# Reading a nanobody interface, one candidate at a time

The starting design is a nanobody that sits with all three CDR loops against a histidine phosphotransferase from Chlorobiales, possibly a single domain of that protein.

Target: MRIAQDMKKITVHVDAELQDIVPLFLENRRADVAKLTHAVQNGMLTEVYSIAHNLAGTGAGYGFEEISLIGRAMCDALKMNYLDALPPLISRLQTYLDAVEVVYRPSE

Starting design: DVQLQESGGGLVQAGGSLRLSCAASGSVSNFVLMGWWRQAPGKEREFVARIYPNGLTKLADSVKGRFTISIDSAENTLALQMNRLKPEDTAVYYCFAKGANRYWGQGTQVTVSS

In silico complex, binder last:
Amino acid sequence: MRIAQDMKKITVHVDAELQDIVPLFLENRRADVAKLTHAVQNGMLTEVYSIAHNLAGTGAGYGFEEISLIGRAMCDALKMNYLDALPPLISRLQTYLDAVEVVYRPSE
Amino acid sequence: DVQLQESGGGLVQAGGSLRLSCAASGSVSNFVLMGWWRQAPGKEREFVARIYPNGLTKLADSVKGRFTISIDSAENTLALQMNRLKPEDTAVYYCFAKGANRYWGQGTQVTVSS
């Protein structure tokens, strides 16, 4: 059964020099959604922080500002012990990753 | 702010080897990409090699099998090992790094004589 996938797209322009790594980067971020969901459900807050810190630190460099914003928001929620913010932030990440469409542009 | 400084260029006979180094003022772990580009007189700048944080590398077809790119995190340097050099490798070689911003070195001359 095929799921319809073209209802909403978020176009991200990325330097072509990153095209060799961006698919792997995004696959790892999709795996992070599952890891975050599991970690939140099981109270594994150190793991949540580790993943969120990586999101915050790496997203923008690849051209995915939204990923960095979500990661920072998760880190902030953990610092404030506002754990109820975590599930919506995980959902925001999954929605973004499902919607993103990369267009490569020449570097330089 | 980040600064890149190349070294190791010079004159070498065809068939010889050179090793270029690029020292970075910031931690190399902060970059999503580092690499080398080159420009010969009267020609457009061309890609030579790049390396990603996971260790994946890409080389231009013209240098594949002869050049190797690597990072030494302890010394905070990027290296380009150039073997079996040819006269057409003659160029100014530029170090390049990308994080949130793009950074270029000032270039180092490599001259390969026949």
């Amino acid at each position: 059964m095929r799921i319809a996938q073209d209802m909403k797209k978020i176009t991200v322009h990325v330097d072509a020099e990153l095209q060799d790594i961006v698919p792997l980067f995004l696959e790892n971020r999709r795996a992070d959604v599952a890891k975050l969901t599991h970690a939140v459900q099981n109270g594994m807050l150190t793991e949540v922080y580790s993943i969120a810190h990586n999101l915050a630190g790496t997203g923008a460099g690849y051209g995915f500002e939204e990923i960095s914003l979500i990661g920072r928001a998760m880190c902030d929620a953990l610092k404030m012990n506002y754990l109820d913010a975590l599930p919506p932030l995980i959902s925001r990440l999954q929605t973004y990753l499902d919607a993103v469409e990369v267009v490569y542009r020449p570097s330089e | 702010d980040v600064q890149l400084q190349e070294s190791g260029g010079g004159l070498v006979q065809a068939g010889g080897s050179l090793r270029l180094s690029c020292a970075a003022s910031g931690s190399v772990s902060n970059f999503v990409l580092m690499g080398w580009w080159r420009q010969a007189p009267g020609k457009e700048r061309e890609f030579v090699a790049r390396i990603y944080p996971n260790g994946l590398t890409k080389l231009a077809d013209s240098v594949k099998g002869r050049f190797t790119i690597s990072i030494d995190s302890a010394e905070n340097t990027l290296a380009l090992q150039m073997n079996r050099l040819k006269p057409e490798d003659t160029a100014v070689y530029y170090c390049f790094a990308k994080g949130a911003n793009r950074y270029w070195g000032q270039g180092t001359q490599v001259t390969v004589s026949s």

Numbering runs sequentially along each chain, without an antibody scheme. All structures and outcomes here are computed predictions, unverified by experiment.

In CDR1, Val32 rests on the target's Gly61 and Tyr62, and Leu33 on its Glu17 and Leu18. CDR2 gathers around target Asp20, which forms salt bridges with the binder's Arg50 and Lys58. CDR3 offers Lys98 and Arg102 to an acidic patch formed by target Asp15 and Glu17.

Each candidate is made from, and compared with, the template: the best design so far.

## Candidate 1

Q: Should I prioritize Y52N when choosing which binders to make?

A: Not on this template; predicted binding falls. Tyr52 in CDR2 hydrogen-bonds to target Asp20 and the Glu17 backbone while packing against Leu18, Asp20 and Ile21. The shorter asparagine may not span that surface, and no reliable pose emerges.

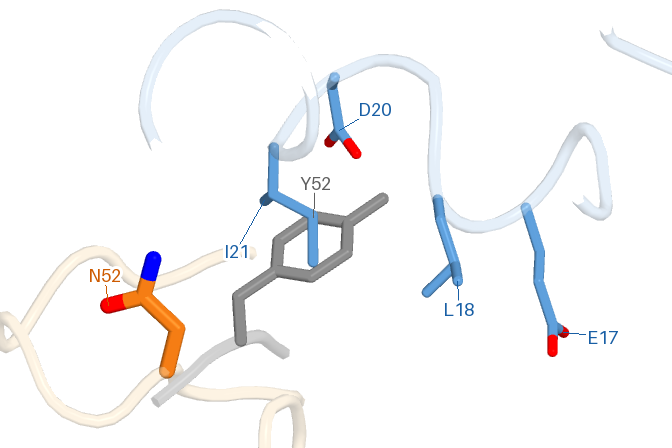
Y52N near target Glu17, Leu18, Asp20 and Ile21, with the old side chain gray, the new one orange and target residues blue. Throughout, dashed lines are the polar contacts of just the one model drawn; a bond that most other predictions lack is treated as absent in the text.

## Candidate 2

Q: Would R50K/K58R/K98V/R102K compromise the binder's hold?

A: Yes, the predicted hold weakens. All four original residues form salt bridges with the target. Valine gives up Lys98's charge beside target Asp15, a plausible cost, but the pose is uncertain and no substitution can be singled out.

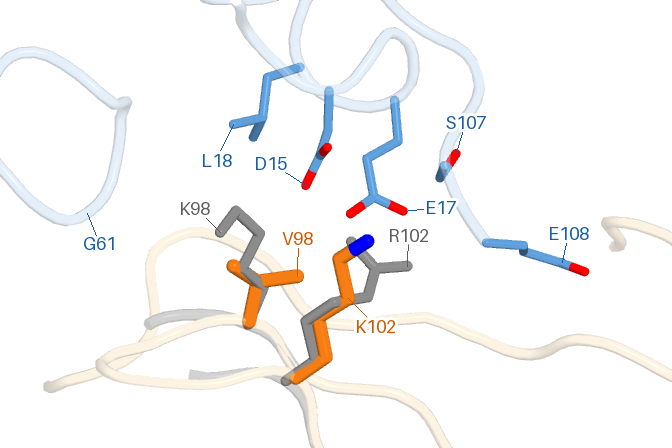
K98V and R102K, overlaid on the template's pose, near target Asp15, Glu17 and Leu18.

## Candidate 3

Q: Would the binder bind better or worse after P53D?

A: Neither; predicted binding is similar. Pro53 in CDR2 only grazes target Tyr62, whereas aspartate packs against it and adds a hydrogen bond. Binder Leu56 gains contact with target Ile21, but Tyr52 stops packing on Asp20, perhaps offsetting the gains. The template keeps proline.

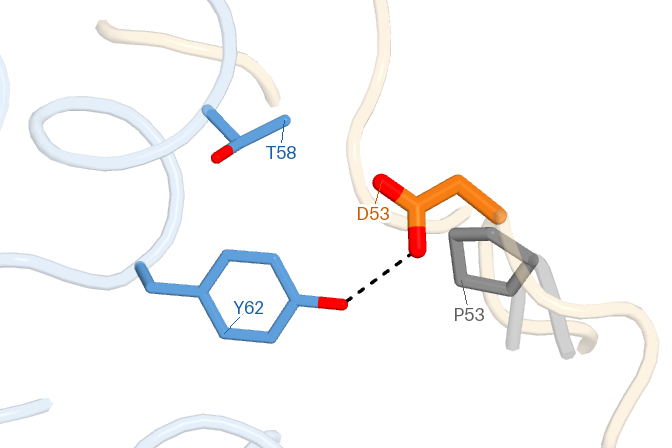
P53D beside target Thr58 and Tyr62.

## Candidate 4

Q: Does V32I/L56K/A100R/N101G deserve priority?

A: No, binding is expected to fall. Val32 lies against target Gly61 and Tyr62, and Leu56 against Asp20, while Ala100 and Asn101 make little or no contact. Larger side chains near Gly61 might crowd it, but the candidate cannot be placed reliably enough to tell.

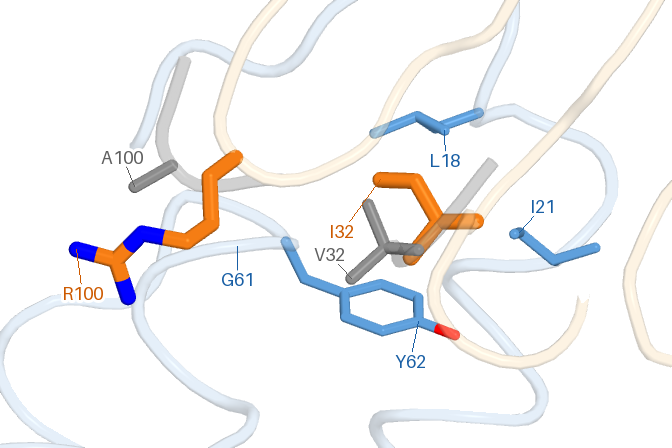
V32I and A100R with target Leu18, Ile21, Gly61 and Tyr62.

## Candidate 5

Q: Is L33D/Y52L/K58N/G99Y likely to loosen the hold?

A: Yes, according to the prediction. It puts an acid where Leu33 meets target Glu17 and Leu18, and removes the Tyr52 hydroxyl and Lys58 charge near target Asp20. Any of these, or the added bulk at 99, could explain why the pose is unresolved.

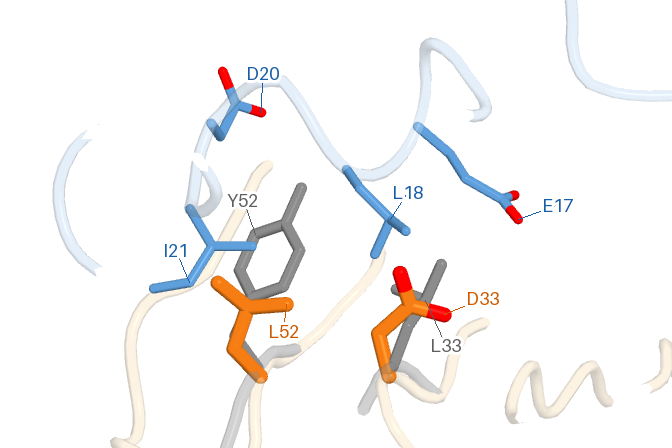
Y52L and L33D, overlaid on the template's pose, near target Glu17, Leu18, Asp20 and Ile21.

## Candidate 6

Q: Would the nanobody bind better or worse after R102K?

A: Neither; predicted binding is similar. Arg102 bridges target Asp15 and Glu17, while lysine pairs only with Asp15. Binder Phe96 loses contact with Glu17, and Val32 gains contact with Leu18. Keeping the positive charge seems sufficient here, though the template retains arginine.

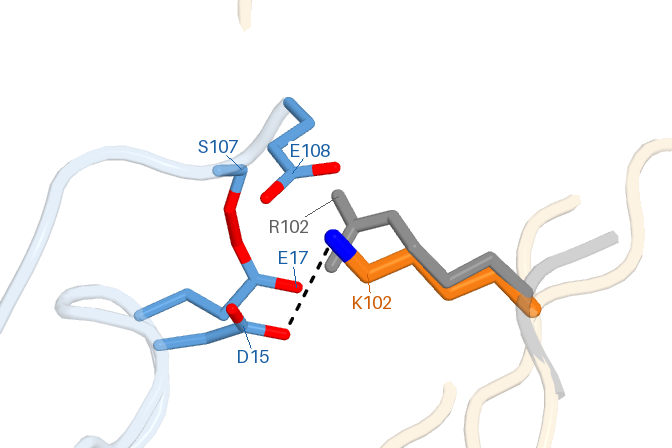
R102K with target Asp15, Glu17, Ser107 and Glu108.

## Candidate 7

Q: Should I prioritize L33H/P53L/F96H/K98H?

A: No, modelled binding drops. Mostly neutral histidines replace Leu33 and Phe96, which pack against target Glu17, and Lys98, which pairs with Asp15. Lost packing or lost charge may matter, but the complex is too uncertain to apportion blame.

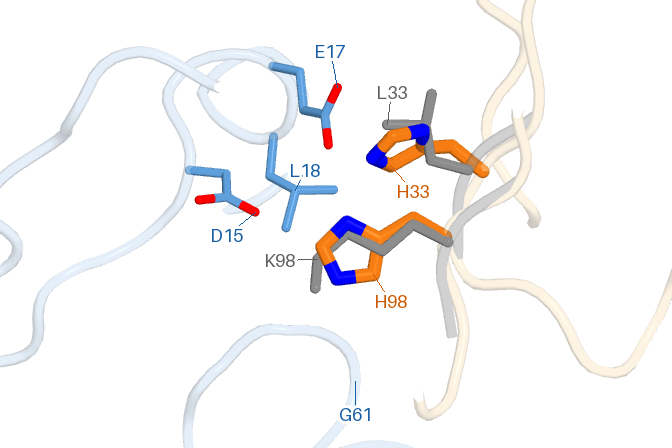
K98H and L33H, overlaid on the template's pose, near target Asp15, Glu17 and Leu18.

## Candidate 8

Q: Would R102Y compromise the hold?

A: Yes, a weaker hold is predicted. Tyrosine cannot reproduce arginine's salt bridges to target Asp15 and Glu17, and no clear pose results. Since lysine is tolerated, the missing charge is the likely cause.

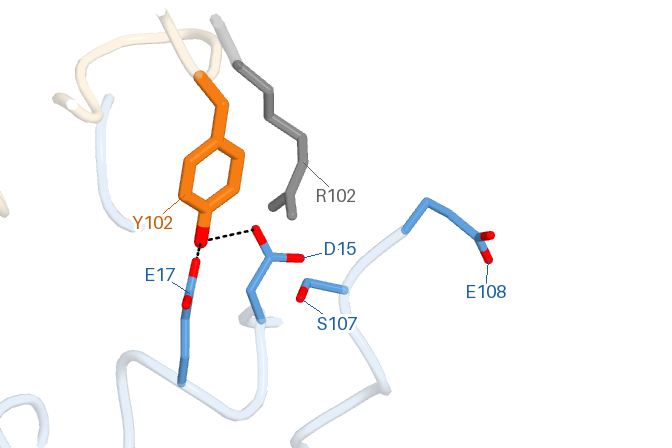
R102Y with target Asp15, Glu17, Ser107 and Glu108.

## Candidate 9

Q: Would binding be better or worse after L33I?

A: About the same, as modelled. Isoleucine preserves leucine's size, hydrophobicity and packing against target Glu17 and Leu18, and binder Val32 now also reaches Leu18. Leucine stays in the template.

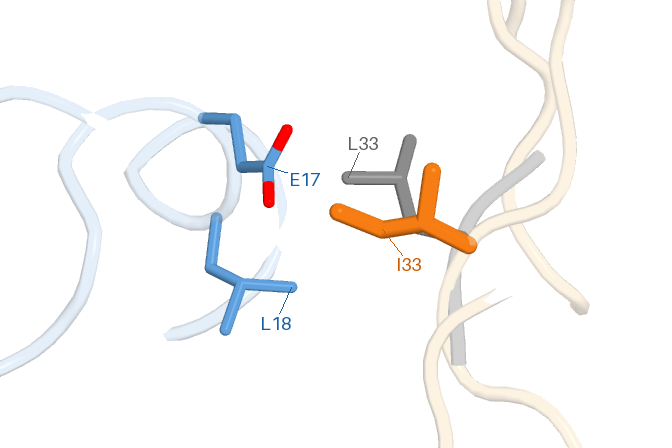
L33I against target Glu17 and Leu18.

## Candidate 10

Q: Is Y52P worth prioritizing?

A: No, predicted binding declines. Proline cannot donate tyrosine's hydrogen bonds to target Glu17 and Asp20, and may distort CDR2. The binder has no dependable placement, again suggesting that this template relies on Tyr52.

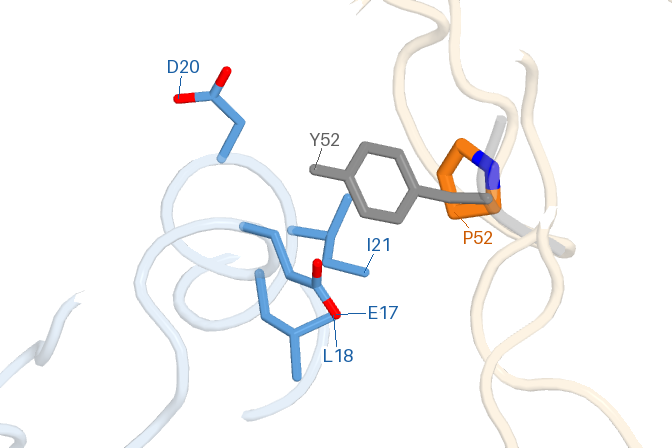
Y52P near target Glu17, Leu18, Asp20 and Ile21.

## Candidate 11

Q: Would R50K/P53D/G99N/N101D compromise the hold?

A: Unlikely; the predicted hold tightens, and this becomes the template. Lys50 keeps arginine's salt bridge to target Asp20 and hydrogen-bonds to the Glu17 backbone, where arginine only packed against that residue. Asp53 bonds to target Tyr62, Asn99 skims Gly61, and Asp101 makes no lasting contact.

Elsewhere, binder Val32 gains packing on target Thr58, and Lys98 on Asp15 and Glu17, while Phe96 loses Glu17. P53D alone made little difference, so the credit stays with the combination.

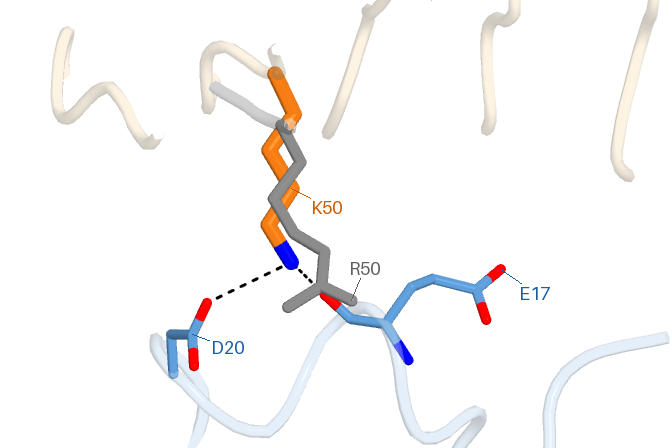
R50K with target Glu17 and Asp20.

## Candidate 12

Q: Would the binder bind better or worse after N99Y?

A: Worse, the prediction suggests. Asn99 in CDR3 only brushes target Gly61, and with tyrosine the pose becomes uncertain. So faint an original contact does not explain the loss.

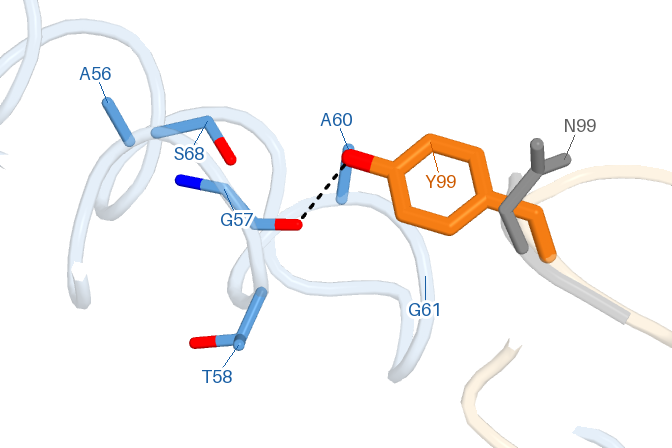
N99Y near target Thr58, Ala60 and Gly61.

## Candidate 13

Q: Should I prioritize Y52N on the current template?

A: Yes, predicted binding rises, and the substitution is carried forward. Asparagine gives up tyrosine's contact with target Leu18 and its bond to the Glu17 backbone, but keeps Ile21 and hydrogen-bonds to Tyr62. Binder Phe96 regains Glu17.

This same substitution brought a predicted loss in candidate 1. Perhaps Lys50, now bonded to the Glu17 backbone, frees position 52 for another role. A substitution's value can depend on its neighbours.

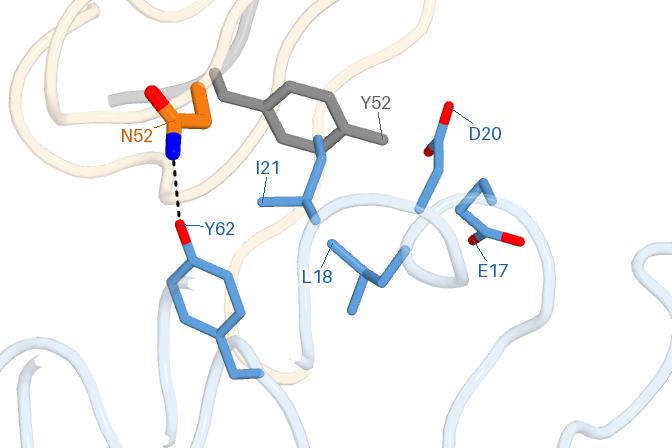
Y52N with target Glu17, Leu18, Ile21 and Tyr62.

## Candidate 14

Q: Is V32L/L33I/N52W/N99L likely to loosen the hold?

A: Yes, the predicted loss is large. Tryptophan replaces Asn52, which bonds to target Tyr62, and leucine enlarges Val32 beside Thr58, Gly61 and Tyr62. Crowding is plausible, but with no trustworthy pose the cause remains open.

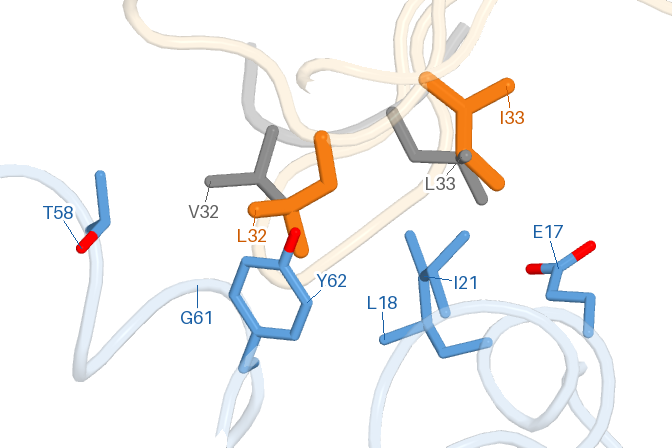
V32L and L33I near target Glu17, Leu18, Gly61 and Tyr62.

## Candidate 15

Q: After L33M, would the nanobody bind better or worse?

A: Far worse, as computed. Leu33 packs against target Glu17 and Leu18, whereas methionine yields no settled pose. Isoleucine was tolerated on the starting design, so this position may need a compact, branched shape as well as hydrophobicity.

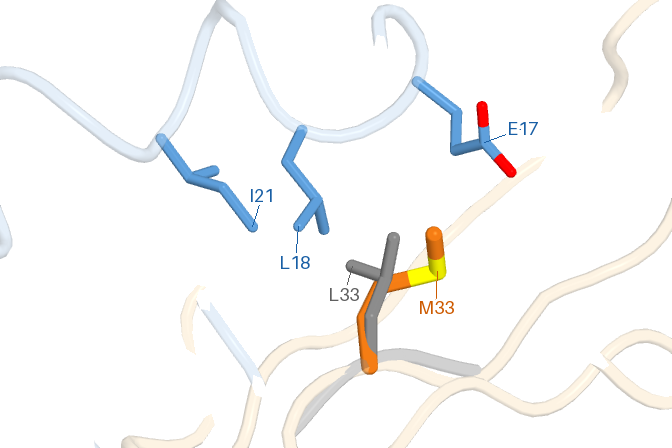
L33M near target Glu17, Leu18 and Ile21.

## Candidate 16

Q: Does A100E deserve priority?

A: Yes, binding is expected to rise, and Glu100 joins the template. Ala100 in CDR3 hardly reaches target Ala60 and Gly61, while the longer glutamate packs against Ala60. Binder Arg102 also gains packing on target Glu17. No new salt bridge appears, so reach may matter more than charge.

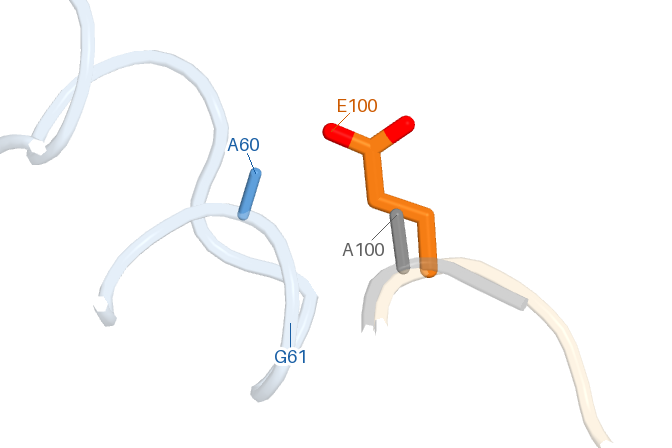
A100E beside target Ala60 and Gly61.

## Candidate 17

Q: Would R102H compromise the hold?

A: Yes, severely in the prediction. Arg102 now packs against target Asp15, Glu17 and Ser107 and forms salt bridges with both acids. Histidine is shorter and mostly uncharged, which probably explains why the binder can no longer be placed reliably.

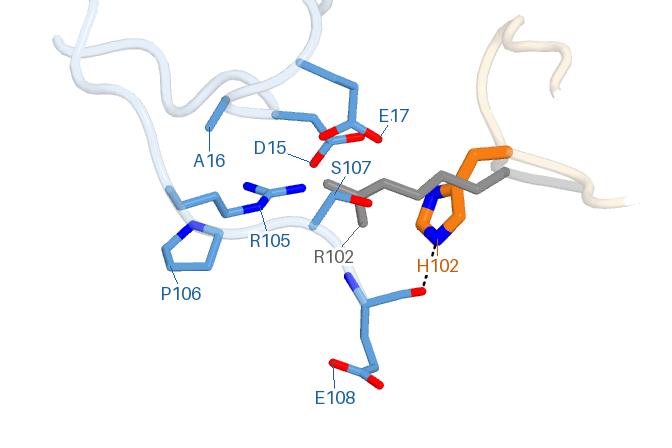
R102H near target Asp15, Glu17, Arg105 and Ser107.

## Candidate 18

Q: Would binding be better or worse after N99S?

A: Much worse, the model indicates. Serine grazes target Gly61 just as asparagine does, and binder Lys98 even gains a hydrogen bond to the Gly61 backbone. The contacts do not account for the drop.

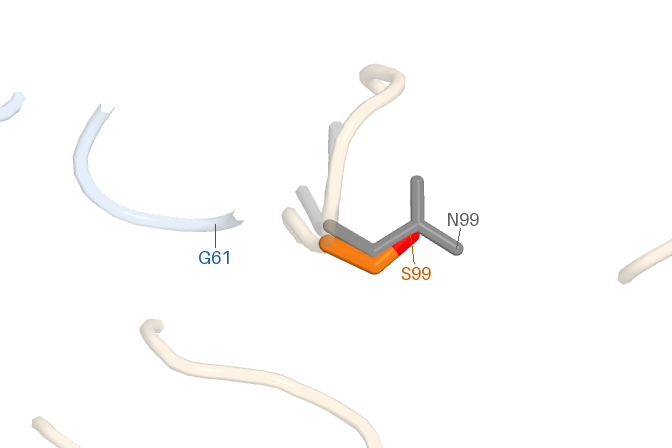
N99S beside target Gly61.

## Candidate 19

Q: Should I prioritize D53N/K58H/F96R/K98R?

A: No, predicted binding falls sharply. These substitutions alter the residues meeting target Tyr62, Asp20, Glu17 and Asp15, respectively. Adding positive charge near the acidic patch is evidently no guarantee, though the uncertain pose leaves individual effects unknown.

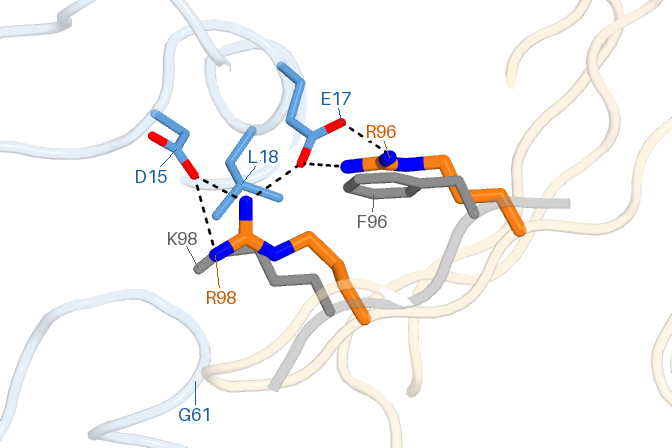
K98R and F96R near target Asp15, Glu17 and Leu18.

## What the predictions favor

The best design overall is candidate 16, which carries R50K/Y52N/P53D/G99N/A100E/N101D. It is predicted to bind far better than the start, with moderate confidence in its interface.

Final design: DVQLQESGGGLVQAGGSLRLSCAASGSVSNFVLMGWWRQAPGKEREFVAKINDNGLTKLADSVKGRFTISIDSAENTLALQMNRLKPEDTAVYYCFAKNEDRYWGQGTQVTVSS

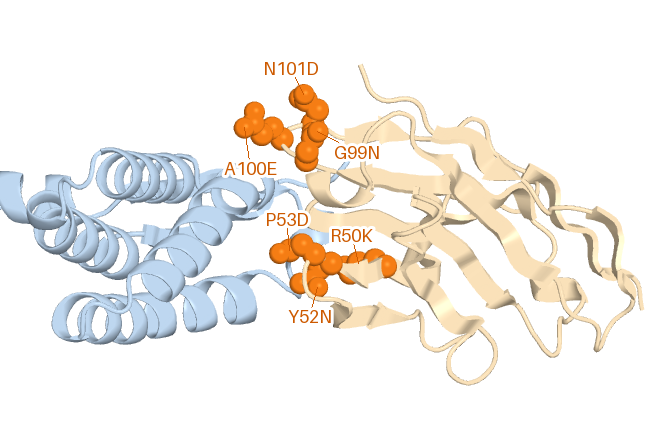
The whole final complex, with the target pale blue, the binder pale orange and side chains that differ from the start as orange spheres.

The predictions favor long, positive side chains facing the target's acids: Lys98 and Arg102 at Asp15 and Glu17, and Lys50 at Asp20, with Lys58 alongside. Between them, a branched hydrophobic residue at binder position 33 covers target Glu17 and Leu18, while Phe96 and framework Trp37 also pack against Glu17.

Target Tyr62 suits small polar partners, Asn52 and Asp53, although Asn52 is favored only after the changes of candidate 11. Binder Leu56 rests on target Ile21, Val32 on the helix bearing Thr58, Gly61 and Tyr62, and Glu100 reaches Ala60.

The predictions argue against neutral rings at binder position 102, methionine at 33, and removing Tyr52 from the otherwise unchanged starting design. They also disfavor replacing Asn99 with serine or tyrosine, even though it scarcely contacts the target.